# Shaping a minibinder against a RovC-like domain

A tryptophan sits beside a methionine on the surface of our target, the T6SS transcription factor RovC-like DNA binding domain-containing protein from Alphaproteobacteria. Facing it is a 67-residue minibinder of three helices.

Target sequence: MGHSTPQFLDEPPQGQKLTSYDREHMTLYLRLLDADRDGADWREAVQILFGLNPDLDPEKCRQIHHTHLARAKWMTEHGYRELLRKDKSH

Starting binder: SAKEDLKRLIRIVGRLEKNAKTEEQREDFKFIYEFLEEILKNSDSMSEERLERRIRFFAFTASLVAN

Predicted structure:
Amino acid sequence: MGHSTPQFLDEPPQGQKLTSYDREHMTLYLRLLDADRDGADWREAVQILFGLNPDLDPEKCRQIHHTHLARAKWMTEHGYRELLRKDKSH
Amino acid sequence: SAKEDLKRLIRIVGRLEKNAKTEEQREDFKFIYEFLEEILKNSDSMSEERLERRIRFFAFTASLVAN
């Protein structure tokens, strides 16, 4: 494995549209949401899902975890109900 | 059930792909469609909650592409 670009940015590109970064990281977003629901500590999540060591730069690792989880949560805000039907659903 | 909701979402995204107004939209809908088919393939090994999360995620993603 020679030269490679960084796999993860400090923050996903922001915006109201699906980005190429989002497409490349869909599985990561879903795993972050699963871990968050399961109550995983952010240190565990960043080690397992990003392959980072939070002891080396904990503030950056916390930032990376926070920004990616926030993007993933935003991607679940509307929904399935709006797209599937115009129901008053709960 | 979440599995039935997932099948419905797949049908909707398939229609959105067919009716896409730009090639970029069509490619995005195709990407979402293929992701959802893989989720359906593995759905029996997944909890109802995890299926619902994926449905919400991709319904929102599809609506972003449609705009």

Every structure and outcome here is computed rather than measured, with each effect judged from a predicted interface.

At the start, the binder's third helix runs from target Asp34 and Arg37, across Leu30 and Met26, to that tryptophan, Trp74. Each trial makes one or more swaps in the best binder so far, called the reference.

## Phenylalanine 60 to threonine

Is swapping phenylalanine 60 to threonine expected to enhance affinity or reduce it? It is expected to enhance it. On the third helix, Phe60 lies against target Trp74, Met75 and His78. Threonine gives up Trp74 but still touches Met75 and His78, and hydrogen-bonds to their backbone. A smaller, more polar residue seems to suit this spot, and Thr60 joins the reference.

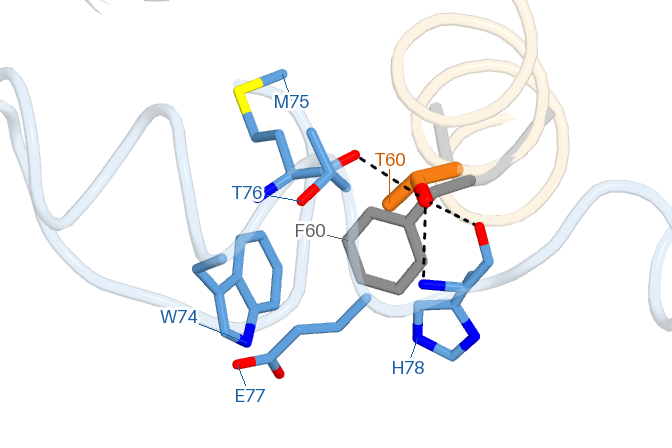
Phenylalanine 60 (gray, old) to threonine (orange, new), with target Trp74, Met75 and His78 in blue. Dashes in these pictures mark polar contacts in a single prediction; some don't hold up in repeat predictions, and the text doesn't count them.

## Aspartate 5 to glutamate

Does aspartate 5 to glutamate leave predicted affinity intact? Yes, it is about the same. Asp5, on the first helix, only grazes target Tyr80, and the longer glutamate finds no lasting partner. The reference keeps aspartate.

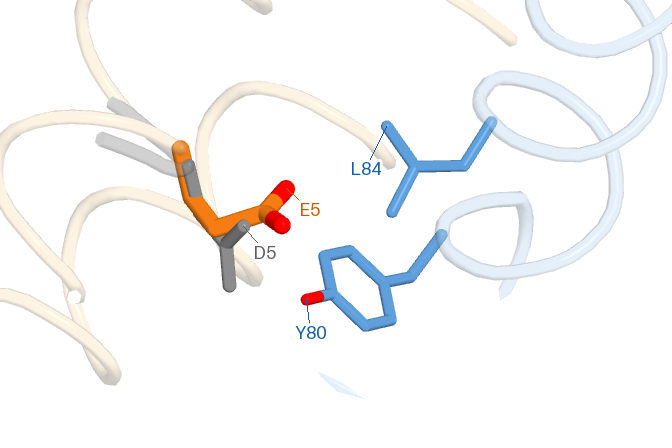
Aspartate 5 to glutamate, with target Tyr80 and Leu84.

## Threonine 61 to isoleucine

Does threonine 61 to isoleucine improve modelled binding, or is it a liability? It's a liability. This third-helix position keeps target Leu18 and Met75 and adds Met26, while binder Asp28 stops resting against target Arg23. The extra bulk may disturb the fit nearby, so an added contact need not be a gain. Thr61 stays.

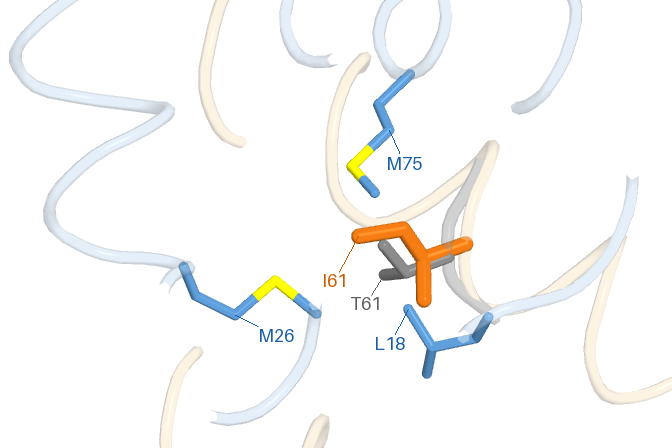
Threonine 61 to isoleucine, with target Leu18, Met26 and Met75.

## Leucine 64 to asparagine

Is leucine 64 to asparagine an upgrade over the reference? No, it's a downgrade in predicted binding. Near the end of the third helix, Leu64 leans on target Trp74. Asparagine instead meets target Gln16 and hydrogen-bonds to its backbone, which apparently cannot repay the lost hydrophobic contact. The swap is dropped.

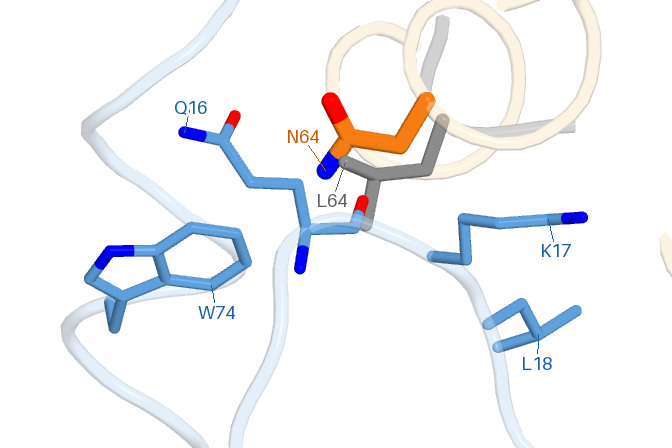
Leucine 64 to asparagine, with target Gln16, Lys17, Leu18 and Trp74.

## Threonine 60 to isoleucine

Should we expect threonine 60 to isoleucine to raise affinity or lower it? The prediction is a large drop. Isoleucine touches target Met75, His78 and Gly79, but has no hydroxyl for their backbone. As with phenylalanine, hydrophobic bulk seems ill suited here. The reference keeps Thr60.

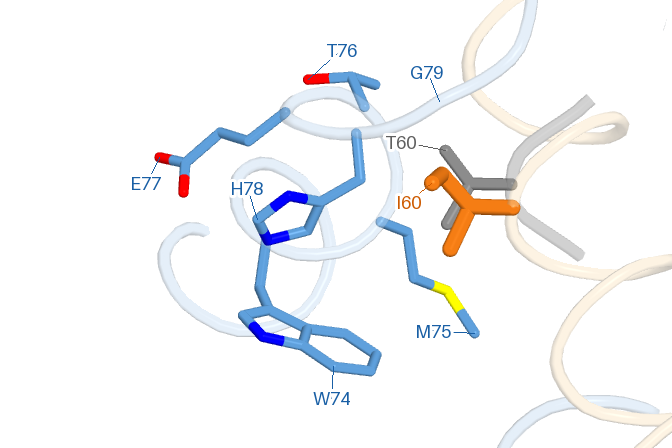
Threonine 60 to isoleucine, with target Met75, His78 and Gly79.

## Leucine 64 to isoleucine

Does leucine 64 to isoleucine leave affinity unchanged? No, predicted affinity actually increases. Isoleucine retains target Trp74 and also reaches Lys17 and Leu18, although binder Asp28 loses its packing against target Arg23. Moving the side chain's branch probably fits this surface better. Ile64 is carried forward.

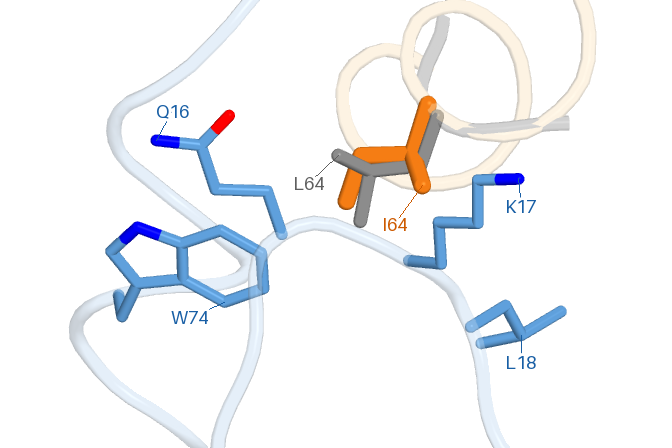
Leucine 64 to isoleucine, with target Lys17, Leu18 and Trp74.

## Isoleucine 64 to glutamate

Does isoleucine 64 to glutamate help binding or hurt it? It hurts predicted binding badly. Glutamate loses target Trp74 and merely brushes Gln16, Lys17 and Leu18. A charged group is costly to remove from water, which likely makes it a poor substitute for hydrocarbon here. Ile64 stays.

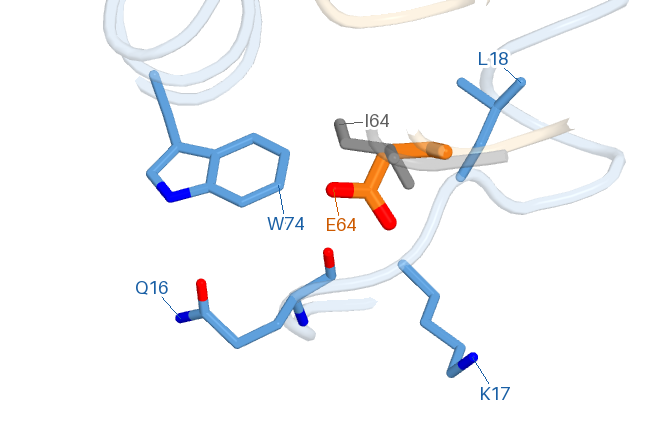
Isoleucine 64 to glutamate, with target Gln16, Lys17, Leu18 and Trp74.

## Lysine 41 to alanine

Is lysine 41 to alanine a step up in predicted binding? No, it's a sideways move. Neither residue at this second-helix position holds any contact with the target, which fits the lack of effect. The reference stands.

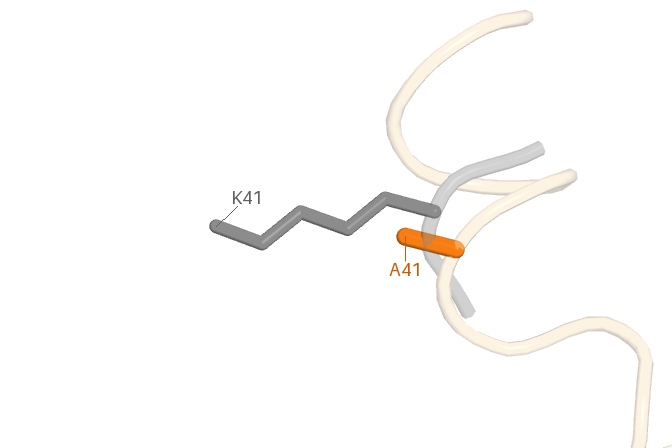
Lysine 41 to alanine, with no target residue near enough to draw.

## Serine 63 to glutamate

Is serine 63 to glutamate expected to strengthen binding or weaken it? It is expected to do neither. Ser63, on the third helix, sits against target Gly79, whereas glutamate only skims His78 and Gly79. Binder Arg56 also leaves target Tyr80 and nears the like-charged Arg81. These contacts appear to matter little, and serine remains.

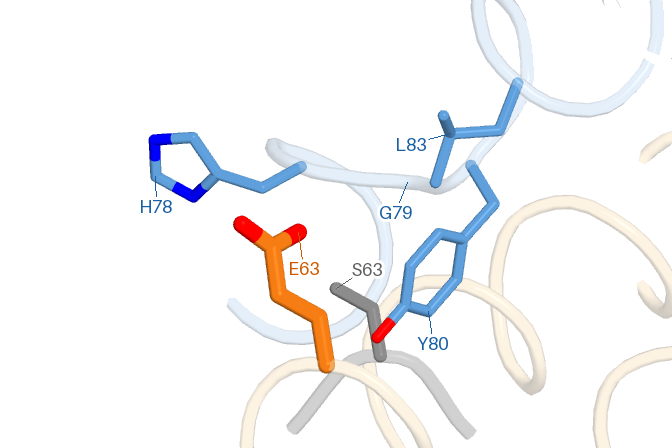
Serine 63 to glutamate, with target His78, Gly79, Tyr80 and Leu83.

## Glutamate 49 to aspartate

Does glutamate 49 to aspartate preserve computed affinity? Yes, it holds. Early in the third helix, the shorter acid loses its packing against target Arg37 but keeps the salt bridge, which may be all that is useful here. The reference keeps Glu49.

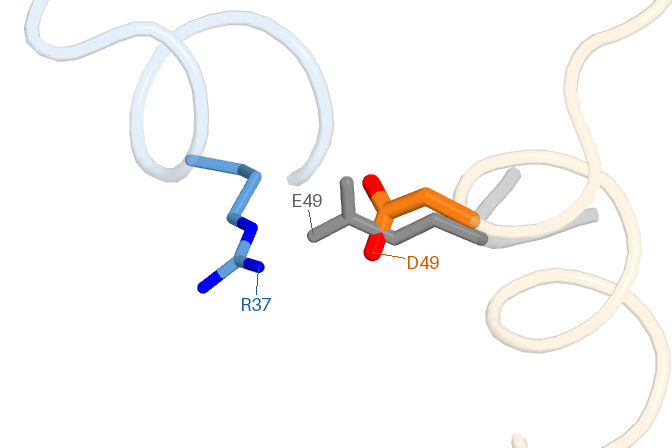
Glutamate 49 to aspartate, with target Arg37.

## Isoleucine 12 to arginine, arginine 54 to leucine, alanine 59 to arginine

Do these swaps together improve binding, or are they a liability? They are predicted to be a severe liability. On the first helix, position 12 loses target Leu83 and Asp87. On the third, position 59 loses target Tyr80, while Leu54 keeps target Leu30 but forfeits the salt bridge to Asp34. Binder Arg50 also loses its bridge to target Asp38. No single swap can be blamed, and none is kept.

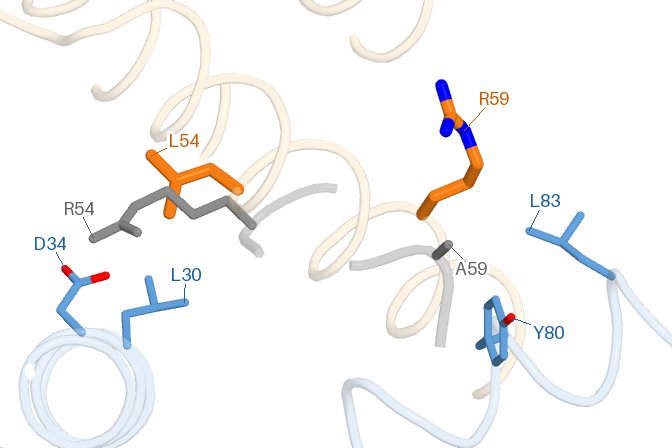
Arginine 54 to leucine and alanine 59 to arginine, with target Leu30, Asp34, Tyr80 and Leu83.

## Arginine 8 to serine, aspartate 28 to asparagine, threonine 60 to glycine

Is this combination an upgrade over the reference? Yes, predicted binding improves. First-helix position 8 lets go of target Asp87 and Lys88. On the second helix, Asn28 replaces a salt bridge to target Arg23 with a hydrogen bond and gains Leu18. Gly60 gives up threonine's hydrogen bonds, while binder Ile64 gains target Met75 and His78.

Those hydrogen bonds are therefore dispensable in this setting. Less bulk at position 60 may let the helix settle closer, but the credit cannot be divided. All three swaps enter the reference.

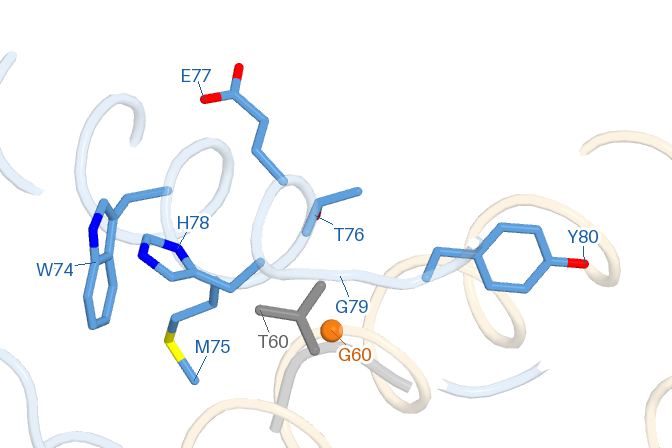
Threonine 60 to glycine, with target Met75, Thr76 and His78.

## Isoleucine 12 to methionine

Is isoleucine 12 to methionine expected to enhance affinity or reduce it? Neither is expected. Methionine keeps target Leu83 and loses Asp87, while binder Phe57 picks up target Ala72. Either hydrophobic residue seems adequate, and Ile12 stays.

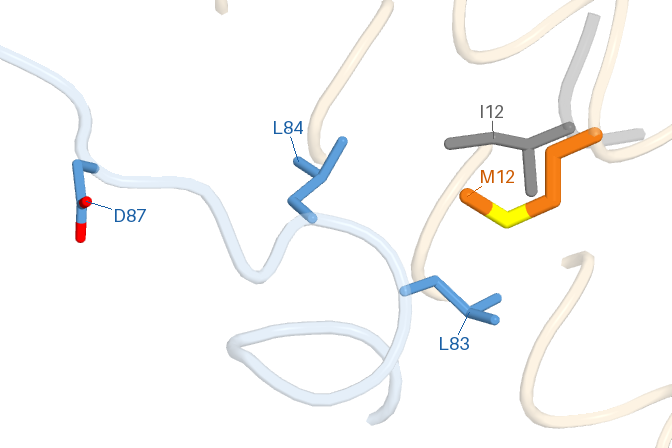
Isoleucine 12 to methionine, with target Leu83, Leu84 and Asp87.

## Glutamate 49 to lysine, phenylalanine 58 to threonine, valine 65 to arginine

Do these third-helix swaps leave affinity intact? No, predicted affinity falls sharply, and the binder sits differently on the target. Position 49 loses target Arg37, position 58 loses target Met26 and Leu30, and position 65 loses target Leu18. Charge reversal and lost hydrophobic surface could both contribute. The reference is unchanged.

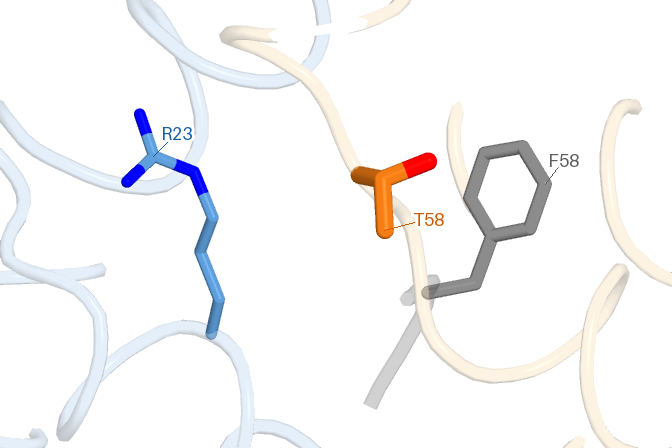
Phenylalanine 58 to threonine, with the old binder overlaid on the new pose, and target Arg23.

## Leucine 16 to tryptophan

Is leucine 16 to tryptophan a benefit or a liability for modelled binding? Neither; it's neutral. On the first helix, tryptophan rests on target Leu83, which leucine scarcely reaches. Among other shifts, binder Asp5 gains target Leu84, while binder Ala59 and Ile64 lose target Tyr80 and His78, respectively. Gains and losses may cancel, and Leu16 remains.

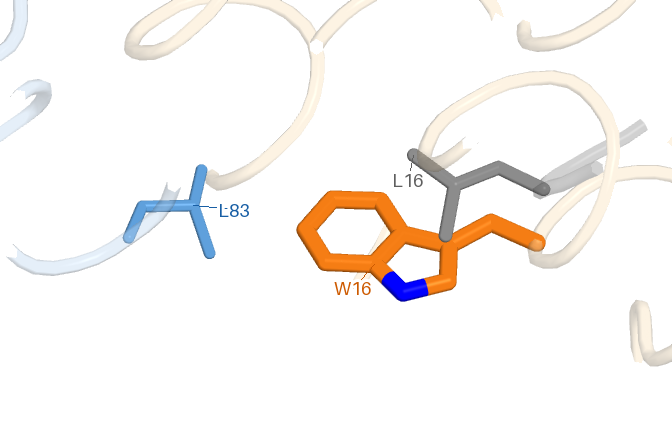
Leucine 16 to tryptophan, with target Leu83.

## Arginine 54 to leucine, phenylalanine 58 to valine, isoleucine 64 to tyrosine

Is this set an upgrade for predicted binding? No, it's a steep downgrade. In the reference, Arg54 pairs with target Asp34, Phe58 covers target Met26 and Leu30, and Ile64 nestles by target Trp74. The altered binder cannot be placed reliably, so its contacts cannot explain the result. The swaps are discarded.

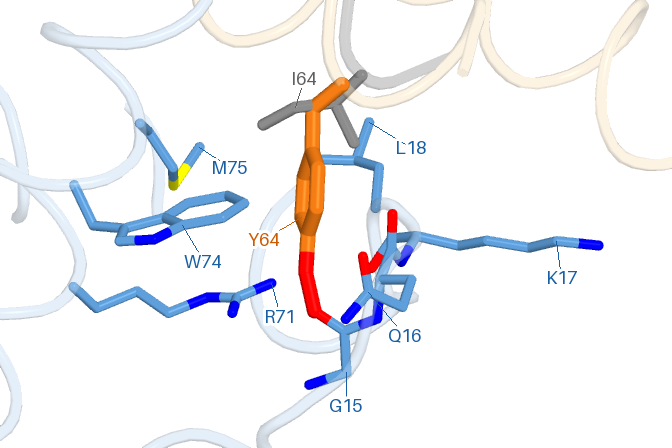
Isoleucine 64 to tyrosine, with target Lys17, Leu18, Trp74 and Met75.

## The resulting binder

The best design carries Ser8, Asn28, Gly60 and Ile64. It is predicted to bind far better than the start, with a confidently modelled interface.

Final binder: SAKEDLKSLIRIVGRLEKNAKTEEQRENFKFIYEFLEEILKNSDSMSEERLERRIRFFAGTASIVAN

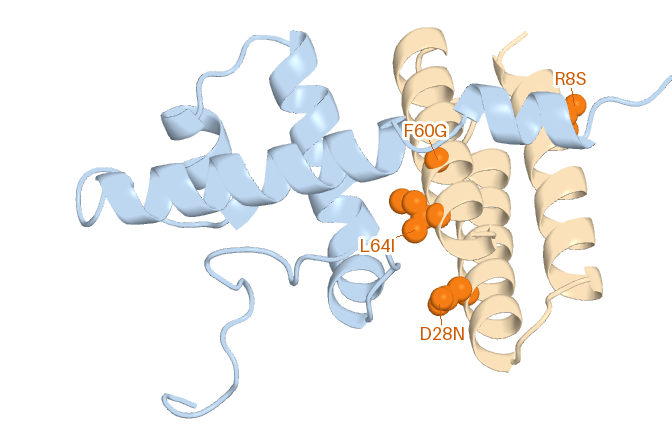
The whole complex, with the target pale blue, the binder pale orange and the changed side chains as orange spheres.

## What does this target want?

The predictions favor an interface carried by the binder's third helix. At its hydrophobic center, Phe57 and Phe58 cover target Met26 and Leu30. At its charged end, Arg50, Arg53 and Arg54 meet target Asp34, and either acid at position 49 pairs with target Arg37. From the other helices, Ile12 meets target Leu83, while Asn28, Phe31 and Phe35 gather around target Arg23 and Met26. Most of these roles rest on modelled contacts or combined swaps.

Single swaps speak most clearly near target Trp74 and Met75. There the predictions favor a binder with a small residue at 60, threonine over isoleucine at 61, and an aliphatic side chain at 64, with isoleucine the best tried. They argue against hydrophobic bulk at 60, polar or charged residues at 64, and combinations that strip away hydrophobic contacts and salt bridges together.